# Building a minibinder against the ribonuclease P protein component, one swap at a time

The target is the ribonuclease P protein component from Verrucomicrobiae (the sequence may be one domain of it).

Target sequence: MPAEPKGSLGLPASRRIKQSREFARIKSGGRRLTLGCLILNWSLGPEPRPPRLGVIVSRKVGCAVVRNRAKRLLRESFRLNQARLPASLRLVLVARASIASKDFVQVERDFMTALRQARLLTEPTQA

Starting binder, 65 residues: QEEEEWDYDFDNEELEEYLKRIEELADELERARAISKRRAAEVEEELSEASDEMFAYIEKLEEEQ

In silico complex, binder last:
């Protein structure tokens, strides 16, 4: 296990949405935005907690290797940018089939553009 | 391997049907955006409804546990 200082960019299991009831909290009143290779689904919860991520990748994206890569690219995009997201955010990303042909730079660009259009970016001041 | 499995069983045919519908609507949204803002808004509403249905299905899976 890597040892990491507090405030690192790591994405431990507690920062991932792993239970179906957490996904379901987005179903009504949730916000959605489709851009590029992904669909954002999000809500802001009442409890103060770090942003959390769920990822859904359909079998239509490709074989298991392709789908696992898509999951990694989406998780990495979130991990590297999570300090710019609002507290209490629940974010579920649905991968579109086009993600299979994109590299990380392209996926992260779509991710950030979508977050900006959704007004979910909290710009770190001079950080 | 430290790679994580997705949280939901890929053998869930119903979830895959919701995801298929969502992808089809996302494709339609791209075409609609090239036509007009009105058409795009209509498709976005359909996509939102399909997404709501998927998340409601996911909640139902939790209740069936």
């Amino acid at each position: 296990m890597p040892a990491e200082p507090k405030g690192s960019l790591g994405l431990p299991a507690s920062r991932r949405i792993k239970q179906s009831r957490e996904f379901a909290r987005i179903k009504s009143g949730g916000r959605r935005l489709t851009l590029g290779c992904l669909i954002l689904n999000w809500s802001l919860g009442p409890e103060p907690r770090p942003p959390r991520l769920g990822v859904i990748v359909s079998r239509k994206v490709g074989c298991a290797v392709v789908r696992n890569r898509a999951k990694r690219l989406l998780r990495e995009s979130f991990r590297l940018n999570q300090a710019r997201l609002p507290a209490s955010l629940r974010l579920v990303l649905v991968a579109r089939a086009s993600i299979a042909s994109k590299d990380f730079v392209q996926v992260e660009r779509d991710f950030m553009t979508a977050l900006r259009q959704a007004r979910l970016l909290t710009e770190p001041t001079q950080a | 391997q430290e790679e994580e499995e997705w949280d939901y069983d890929f053998d869930n045919e119903e979830l895959e049907e919701y995801l298929k519908r969502i992808e089809e609507l996302a494709d339609e949204l791209e075409r609609a955006r090239a036509i007009s803002k009105r058409r795009a808004a209509e498709v976005e509403e359909e996509l939102s409804e399909a997404s709501d249905e998927m998340f409601a299905y996911i909640e139902k899976l939790e209740e069936e546990q």

Every structure and every binding outcome here is computed from models, not measured, so read each one as a prediction.

## 1. Trial 1: E5Y + S51D

The starting design is the first template. Binder E5, on the first strand, only grazes target R75. Binder S51, on helix 2, rests against target R32. The swaps are E5->Y and S51->D.

The pair is predicted to bind worse, so the template stays. Both new side chains do make contacts: Y5 lies against L53 and R75, and D51 adds a salt bridge to R32. Elsewhere on helix 2, though, F55 loses I26, E59 loses its salt bridge to K27, and E62 loses its hydrogen bond to S20. Those losses may outweigh the gains.

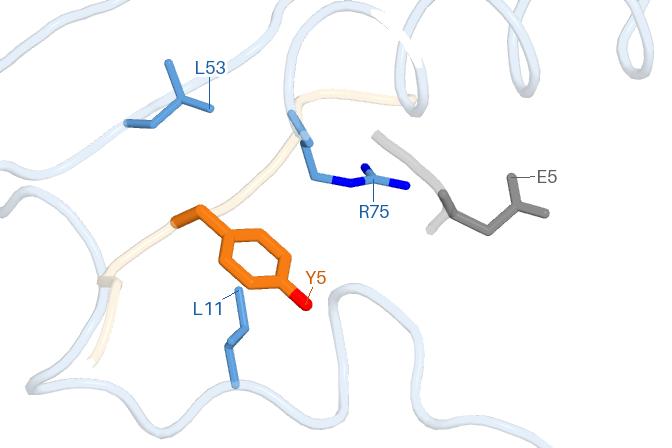
Close-up of E5->Y, old binder laid onto the new pose, with the old side chain gray, the new one orange and target residues L11, L53 and R75 blue. Only one of the repeated predictions is pictured each time, with dashes for its possible hydrogen bonds; the text goes by what most predictions agree on, which may be fewer bonds.

## 2. Trial 2: W6R + D7V + E16Q

W6 and D7 sit on the first strand with no steady target contact. E16, on helix 1, packs on S58 and R59 and hydrogen-bonds to the backbone of R59. The swaps are W6->R, D7->V and E16->Q.

Together they are predicted to weaken binding greatly, and the template is kept. R6 pairs backbone to backbone with L53 and V7 packs on R75, but Q16 keeps only the packing on R59. The binder also shifts, and E59 loses its salt bridge to K27. A plausible reason is charge: the trio removes two acids and adds a base beside an arginine- and lysine-rich surface.

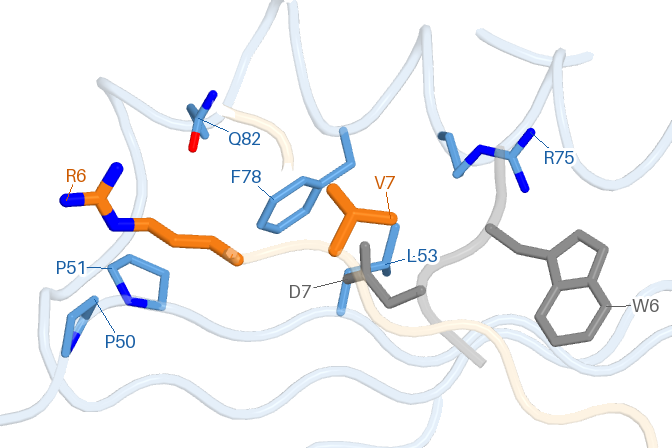
Close-up of W6->R and D7->V, old binder laid onto the new pose, with target residues P50, P51, L53, R75, F78 and Q82.

## 3. Trial 3: E4Q + E23A + L29N

E4, in the N-terminal loop, has no steady contact. On helix 1, E23 packs on R96 and forms a salt bridge with it, while L29 packs on T34. The swaps are E4->Q, E23->A and L29->N.

Affinity is expected to drop sharply, and the template does not change. The model no longer places the binder reliably, so no new contacts can be read. Alanine cannot pair with R96 as glutamate does, which may contribute, but the three swaps are not separated.

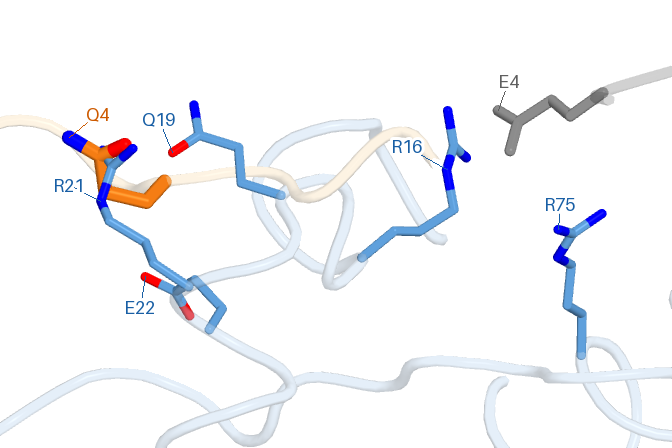
Close-up of E4->Q, the variant laid onto the earlier design's pose, with target residues R16, Q19, R21, E22 and R75.

## 4. Trial 4: L15Y + E30D

Both positions are on helix 1. L15 has no steady target contact, and E30 forms a salt bridge with R96. The swaps are L15->Y and E30->D.

This pair is predicted to bind better and becomes the new template. Y15 just grazes I56, and D30 keeps the salt bridge to R96. The binder shifts: D7 now packs on V55, while E23 loses its salt bridge to R96 and E59 its salt bridge to K27. These contacts do not clearly explain the gain.

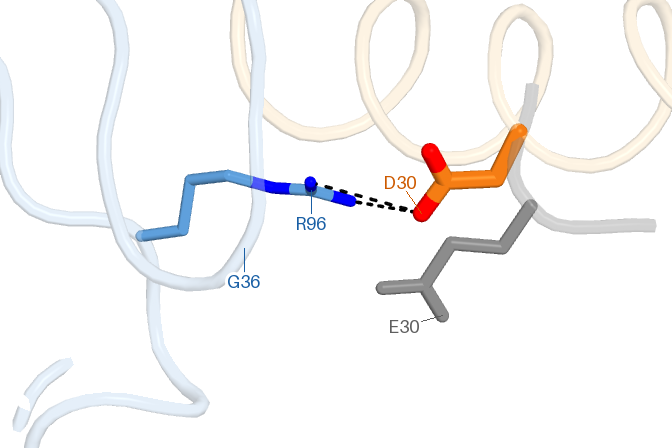
Close-up of E30->D, with target residues G36 and R96.

## 5. Trial 5: E23R + F55M + E59R

In the shifted template, E23 packs on R96 and hydrogen-bonds to the backbone of A97. On helix 2, F55 packs on F23, A24, N41 and V92, and E59 packs on R21 with a salt bridge. The swaps are E23->R, F55->M and E59->R.

The set is predicted to be severely damaging, so the template stands. No dependable bound model results. Two of the swaps put arginines where acids had faced R96 and R21, so like-charge repulsion is a reasonable suspect. The share due to F55->M is unknown.

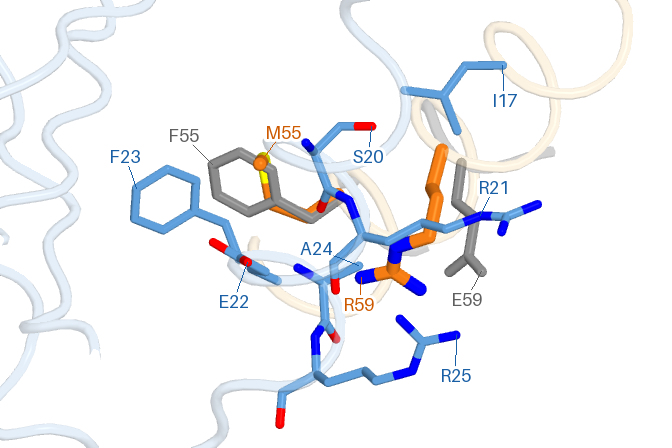
Close-up of F55->M and E59->R, the variant laid onto the earlier design's pose, with target residues I17, S20, R21, E22, F23, A24 and R25.

## 6. Trial 6: D9Y + L47R + E62L

D9, in the loop before helix 1, forms a salt bridge with K71. On helix 2, L47 makes slight contact with T34, and E62 hydrogen-bonds to S20. The swaps are D9->Y, L47->R and E62->L.

Binding is predicted to be much weaker, and the template carries on as before. The modelled placement is too uncertain to interpret. Tyrosine cannot replace the charge pair with K71, nor leucine the hydrogen bond to S20, and either loss might matter.

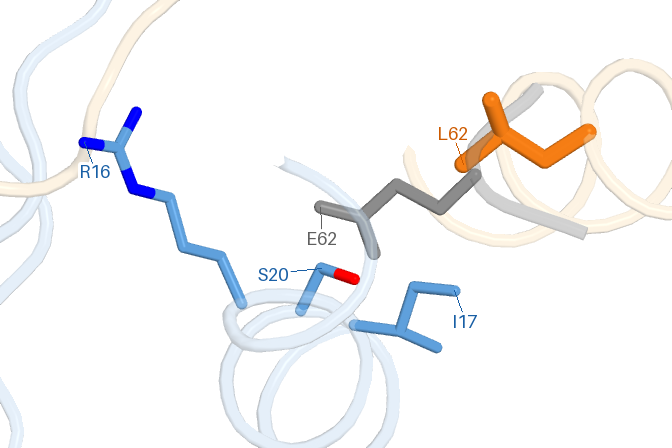
Close-up of E62->L, the variant laid onto the earlier design's pose, with target residues R16, I17 and S20.

## 7. Trial 7: D9H + F55T

The salt bridge from D9 to K71 is in play again, as is F55, packed on F23, A24, N41 and V92. The swaps are D9->H and F55->T.

Affinity is expected to fall a long way; the template is retained. Again there is no reliable pose to inspect. Threonine is much smaller than phenylalanine and has no ring, so it probably fills the F23 and V92 region poorly, though losing D9's negative charge could also contribute.

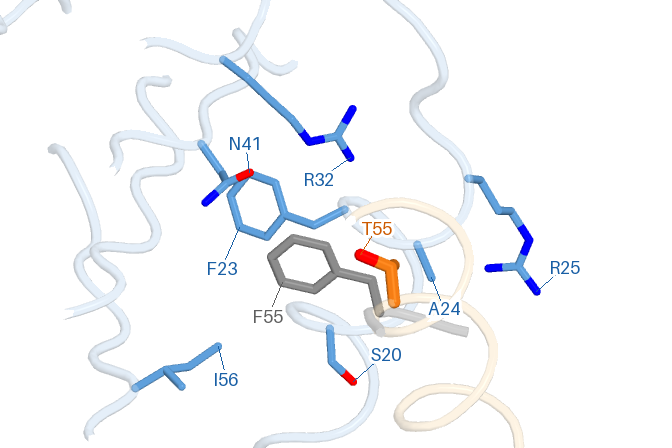
Close-up of F55->T, the variant laid onto the earlier design's pose, with target residues S20, F23, A24, R25, R32, N41 and I56.

## 8. Trial 8: D7E + L19K

D7 packs on V55 and forms a salt bridge with K71. L19, on helix 1, packs on I56 and S58. The swaps are D7->E and L19->K.

The double swap is predicted to bind far worse, leaving the template in place. E7 pairs with R75 instead of K71 and gives up V55. K19 still touches I56 and S58 and adds a hydrogen bond to the backbone of V57. The pose moves: Y8 gains G54, and E23 gains S58 and K60 but loses R96. E5 also loses its salt bridge to R79, and K20 its packing on K60. Placing a charged lysine against I56 may be part of the cost.

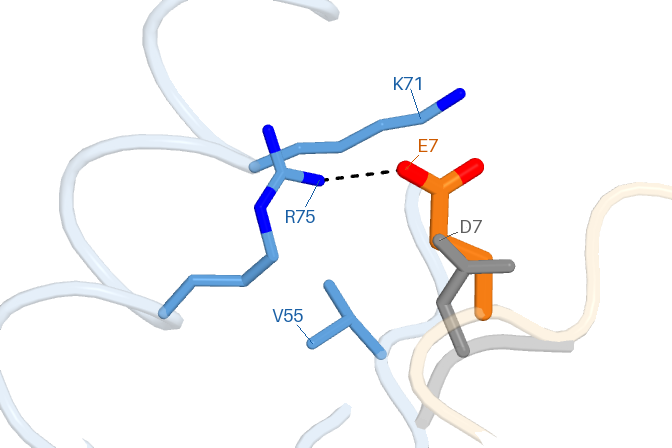
Close-up of D7->E, old binder laid onto the new pose, with target residues V55, K71 and R75.

## 9. Trial 9: D27Q + M54W

D27, on helix 1, forms a salt bridge with R96. M54, on helix 2, packs on I56. The swaps are D27->Q and M54->W.

Together they are predicted to be highly damaging, and the template holds. The complex is not modelled with confidence. Glutamine is neutral and cannot form the salt bridge to R96, while tryptophan may be too bulky beside I56. Neither effect is isolated.

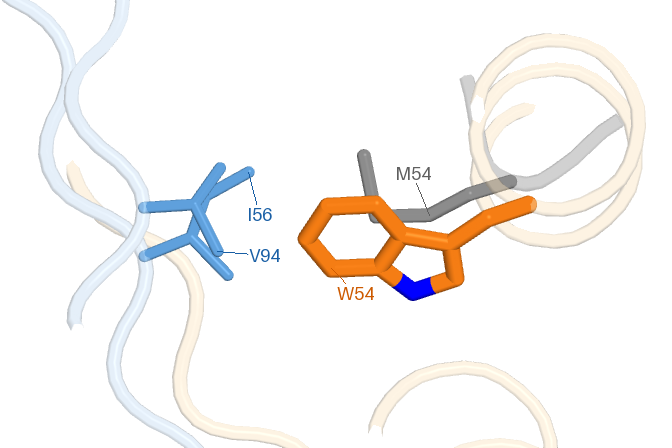
Close-up of M54->W, with target residues I56 and V94.

## 10. Trial 10: E5W + D30W + E59D

In this template E5 packs on R75, F78 and R79 and forms a salt bridge with R79. D30 pairs with R96, and E59 packs on R21 with a salt bridge. The swaps are E5->W, D30->W and E59->D.

Binding is predicted to suffer heavily, so nothing is carried forward. The model gives no trustworthy pose. Two acids that pair with arginines become neutral tryptophans, and that loss of charge is the likeliest common thread.

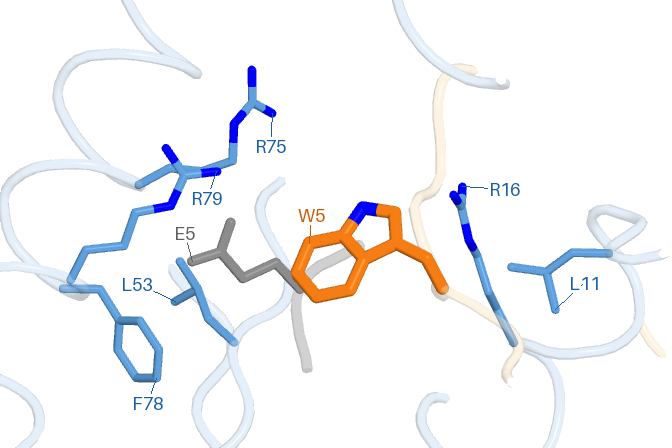
Close-up of E5->W, the variant laid onto the earlier design's pose, with target residues L11, R16, L53, R75, F78 and R79.

## 11. Trial 11: E4R + D27E

E4 packs on R52 and pairs backbone to backbone with L53. D27 forms a salt bridge with R96. The swaps are E4->R and D27->E.

The combination is predicted to strengthen binding, and it becomes the template. R4 keeps the backbone pairing and R52, and adds packing on P50 and a hydrogen bond to Q82. E27 preserves the salt bridge to R96. The extra contacts made by the longer arginine are a sensible explanation, although the two swaps came together.

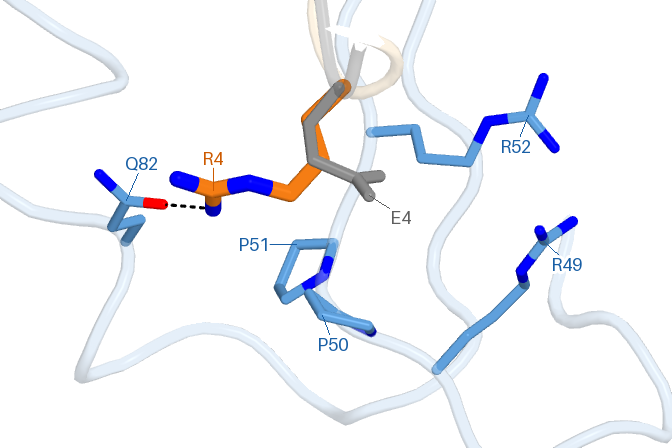
Close-up of E4->R, with target residues R49, P50, P51, R52 and Q82.

## 12. Trial 12: R4E + E27D + D30E

R4 touches P50, R52 and Q82 as well as pairing with the backbone of L53; E27 and D30 each form a salt bridge with R96. The swaps, R4->E, E27->D and D30->E, return all three positions to their starting residues.

This version is predicted to bind worse than the template, which remains. E4 keeps only the backbone pairing with L53. Both helix 1 acids still reach R96, and E23 gains a salt bridge there too. E5 loses R79, E23 loses A97, and A26's backbone loses its hydrogen bond to R96. With the charges at 27 and 30 unchanged, the lost R4 contacts are a likely contributor.

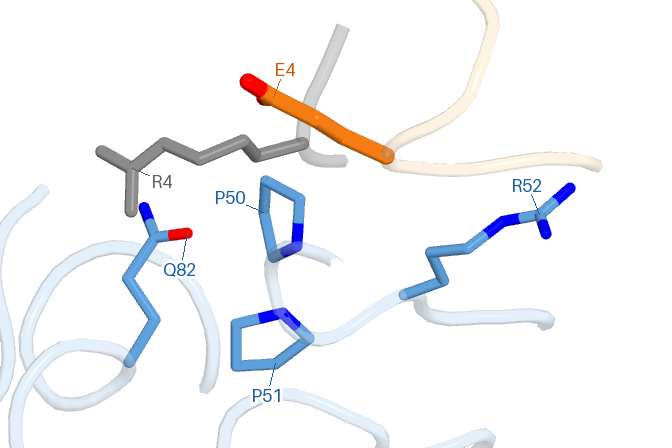
Close-up of R4->E, with target residues P50, P51, R52 and Q82.

## 13. Trial 13: L19I + E23R

L19 packs on I56 and S58. E23 packs on R96 and A97 and hydrogen-bonds to the backbone of A97. The swaps are L19->I and E23->R.

Affinity is expected to collapse relative to the template, which is unchanged. No pose can be relied on. Arginine beside R96 invites charge repulsion, the same concern as in trial 5. What the leucine-to-isoleucine change contributes cannot be told.

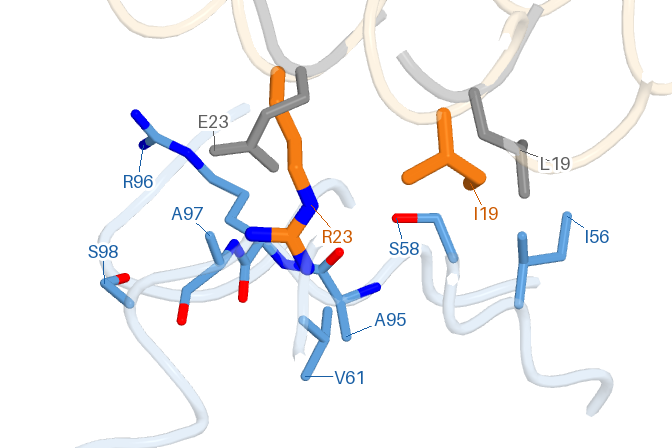
Close-up of E23->R and L19->I, the variant laid onto the earlier design's pose, with target residues I56, S58, V61, A95, R96, A97 and S98.

## 14. Trial 14: Y8F + F55L

Y8, in the loop after the strand, packs on I56 and V92 and pairs backbone to backbone with V55. F55 packs on N41 and V92. The swaps are Y8->F and F55->L.

The pair is predicted to bind much worse, and the template survives. F8 keeps the backbone pairing and now packs on F23, G54 and I56. L55 keeps N41 but loses V92. The pose shifts, with E5 gaining a salt bridge to R75 and D7 losing its own to K71. Leucine's smaller, non-aromatic side chain may fill the space at 55 less well.

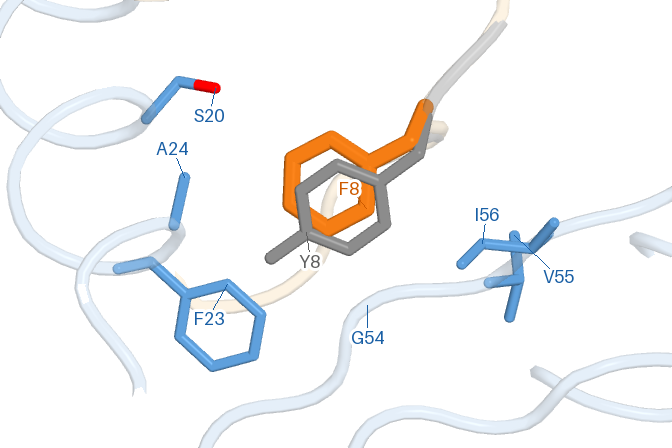
Close-up of Y8->F, old binder laid onto the new pose, with target residues S20, F23, A24, G54, V55 and I56.

## 15. Trial 15: R4V + S51H

R4 again offers its contacts with P50, R52 and Q82, plus the backbone pairing with L53. S51 packs on R32. The swaps are R4->V and S51->H.

Binding is predicted to weaken, so the template keeps its place. V4 retains R52 and the L53 pairing but loses P50 and Q82. H51 packs on R32 and I39. Valine cannot make arginine's side-chain hydrogen bond, which fits the result without proving the cause.

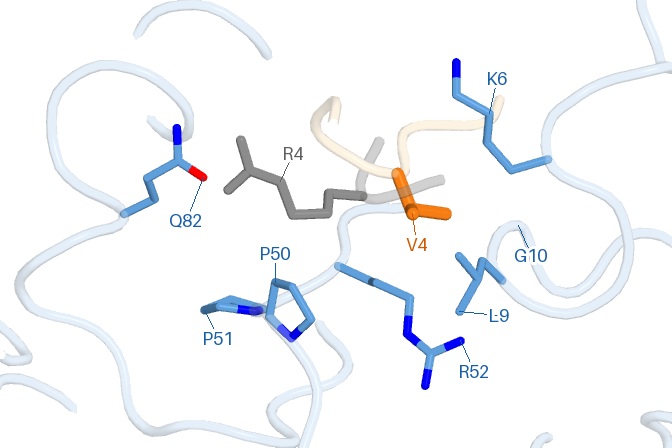
Close-up of R4->V, with target residues K6, L9, G10, P50, P51, R52 and Q82.

## 16. Trial 16: E3R + L29K

E3, near the N-terminus, makes marginal contact with R52. L29 packs on T34. The swaps are E3->R and L29->K.

Together they are predicted to reduce affinity strongly, and the template persists. R3 packs on L9 and hydrogen-bonds to its backbone; K29 trades packing for a hydrogen bond to the backbone of T34. As the pose shifts, D7 loses K71, and E23 loses both R96 and the backbone of A97. Two added positive charges may sit badly on a basic target.

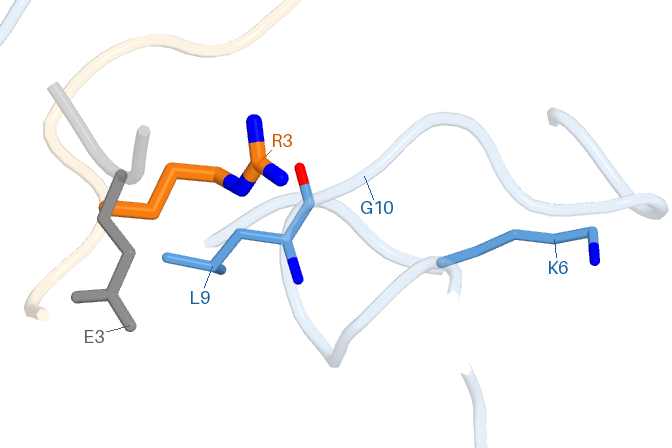
Close-up of E3->R, with target residues K6, L9 and G10.

## 17. Trial 17: D9Y + F55Y

D9 forms its salt bridge with K71, and F55 packs on N41 and V92. The swaps are D9->Y and F55->Y.

The double swap is predicted to bind worse, and the template is not replaced. Y55 keeps both packing contacts and adds a hydrogen bond to N41, but Y9 has no steady target contact. The lost charge pair with K71 is the more visible cost.

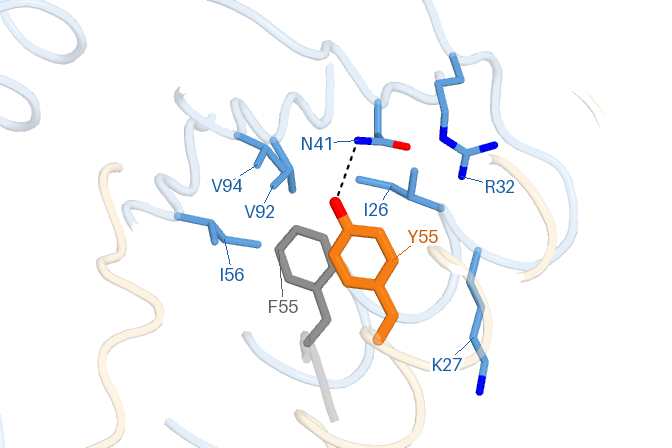
Close-up of F55->Y, with target residues I26, K27, R32, N41, I56, V92 and V94.

## 18. Trial 18: E16D + E59D

E16 packs on R59, forms a salt bridge with it and hydrogen-bonds to its backbone. E59 has no steady contact in this template. The swaps are E16->D and E59->D.

The outcome is predicted to be far worse, so the template is kept. No usable pose emerges. Aspartate keeps the charge but is shorter, and may not reach R59 as well. The size of the drop remains largely unexplained.

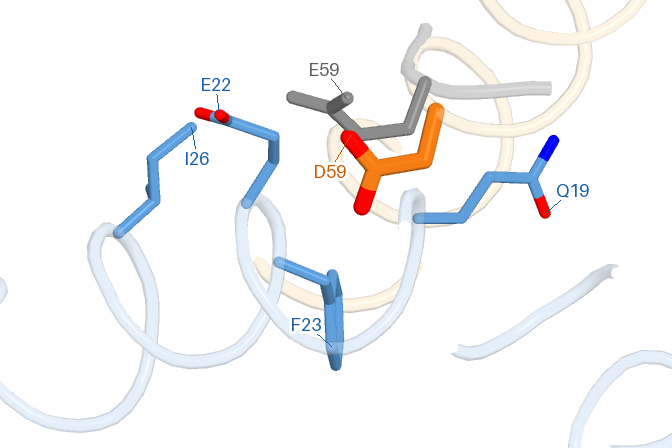
Close-up of E59->D, the variant laid onto the earlier design's pose, with target residues Q19, E22, F23 and I26.

## 19. Trial 19: E5Y + W6Y + D52N

E5 packs on R75 and R79 and forms a salt bridge with R79. W6 pairs backbone to backbone with L53 and V55 and packs on G54. D52, on helix 2, packs on K27 and forms a salt bridge with R32. The swaps are E5->Y, W6->Y and D52->N.

The trio is predicted to be advantageous and is carried forward. Y5 packs on L53, R75 and F78, and Y6 keeps both backbone pairings. N52 touches A24 and R25 and hydrogen-bonds to R32 and the backbone of I26. R4 gains the backbone of P51, E45 gains S28 and F55 gains I56, while D7 loses K71. Aromatic packing of Y5 on L53 and F78 may help, but no swap is isolated.

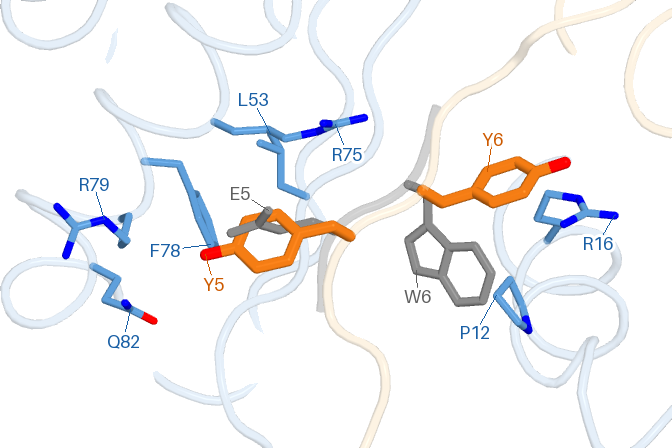
Close-up of W6->Y and E5->Y, with target residues P12, R16, L53, R75, F78, R79 and Q82.

## The overall best

The last template is the best design, predicted to bind far better than the starting one. It carries E4->R, E5->Y, W6->Y, L15->Y, D27->E, E30->D and D52->N.

Final sequence: QEERYYDYDFDNEEYEEYLKRIEELAEELDRARAISKRRAAEVEEELSEASNEMFAYIEKLEEEQ

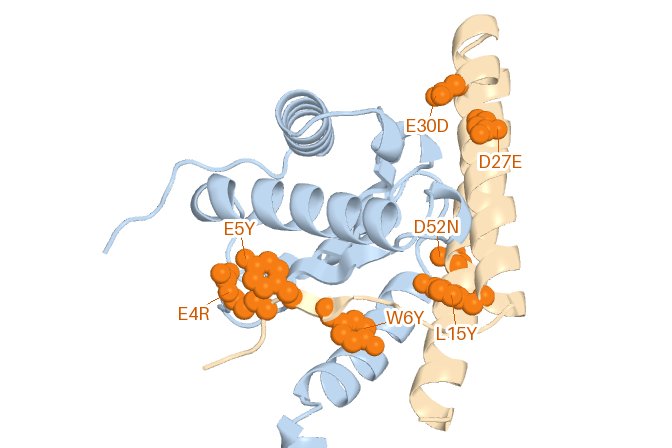
The whole final complex, target pale blue and binder pale orange, with side chains that differ from the start as orange spheres.

## What this target wants from a binder

The predictions favor acids facing the target's many arginines and lysines. On helix 1, E16 serves R59, E23 lies along R96 and A97, and D30 pairs with R96. In the loop, D9 pairs with K71. Every swap tried at 9, 16 or 23 sits in a losing combination, so these residues are best kept, though none was tested alone. At 27 and 30, both aspartate and glutamate can reach R96; neutral replacements appear only in failed sets.

Position 55 favors a large aromatic side chain against F23, A24, N41, I56 and V92. Methionine, threonine and leucine all appear in far worse combinations; tyrosine appears in a less severe loss, alongside D9->Y. L19, against I56 and S58, also looks worth keeping.

The first strand pairs with the backbone of L53 and V55, and tyrosines at 5 and 6 are compatible with that. Y5 is context-dependent: it appears in one losing set and one winning set. Arginine at 4 is the useful exception to the preference for acids, reaching P50, P51 and Q82.

Avoid placing positive charge near R96 or R21, trimming F55, or giving up the acid at 9. Since swaps were always made in groups, testing them singly would be the best next check.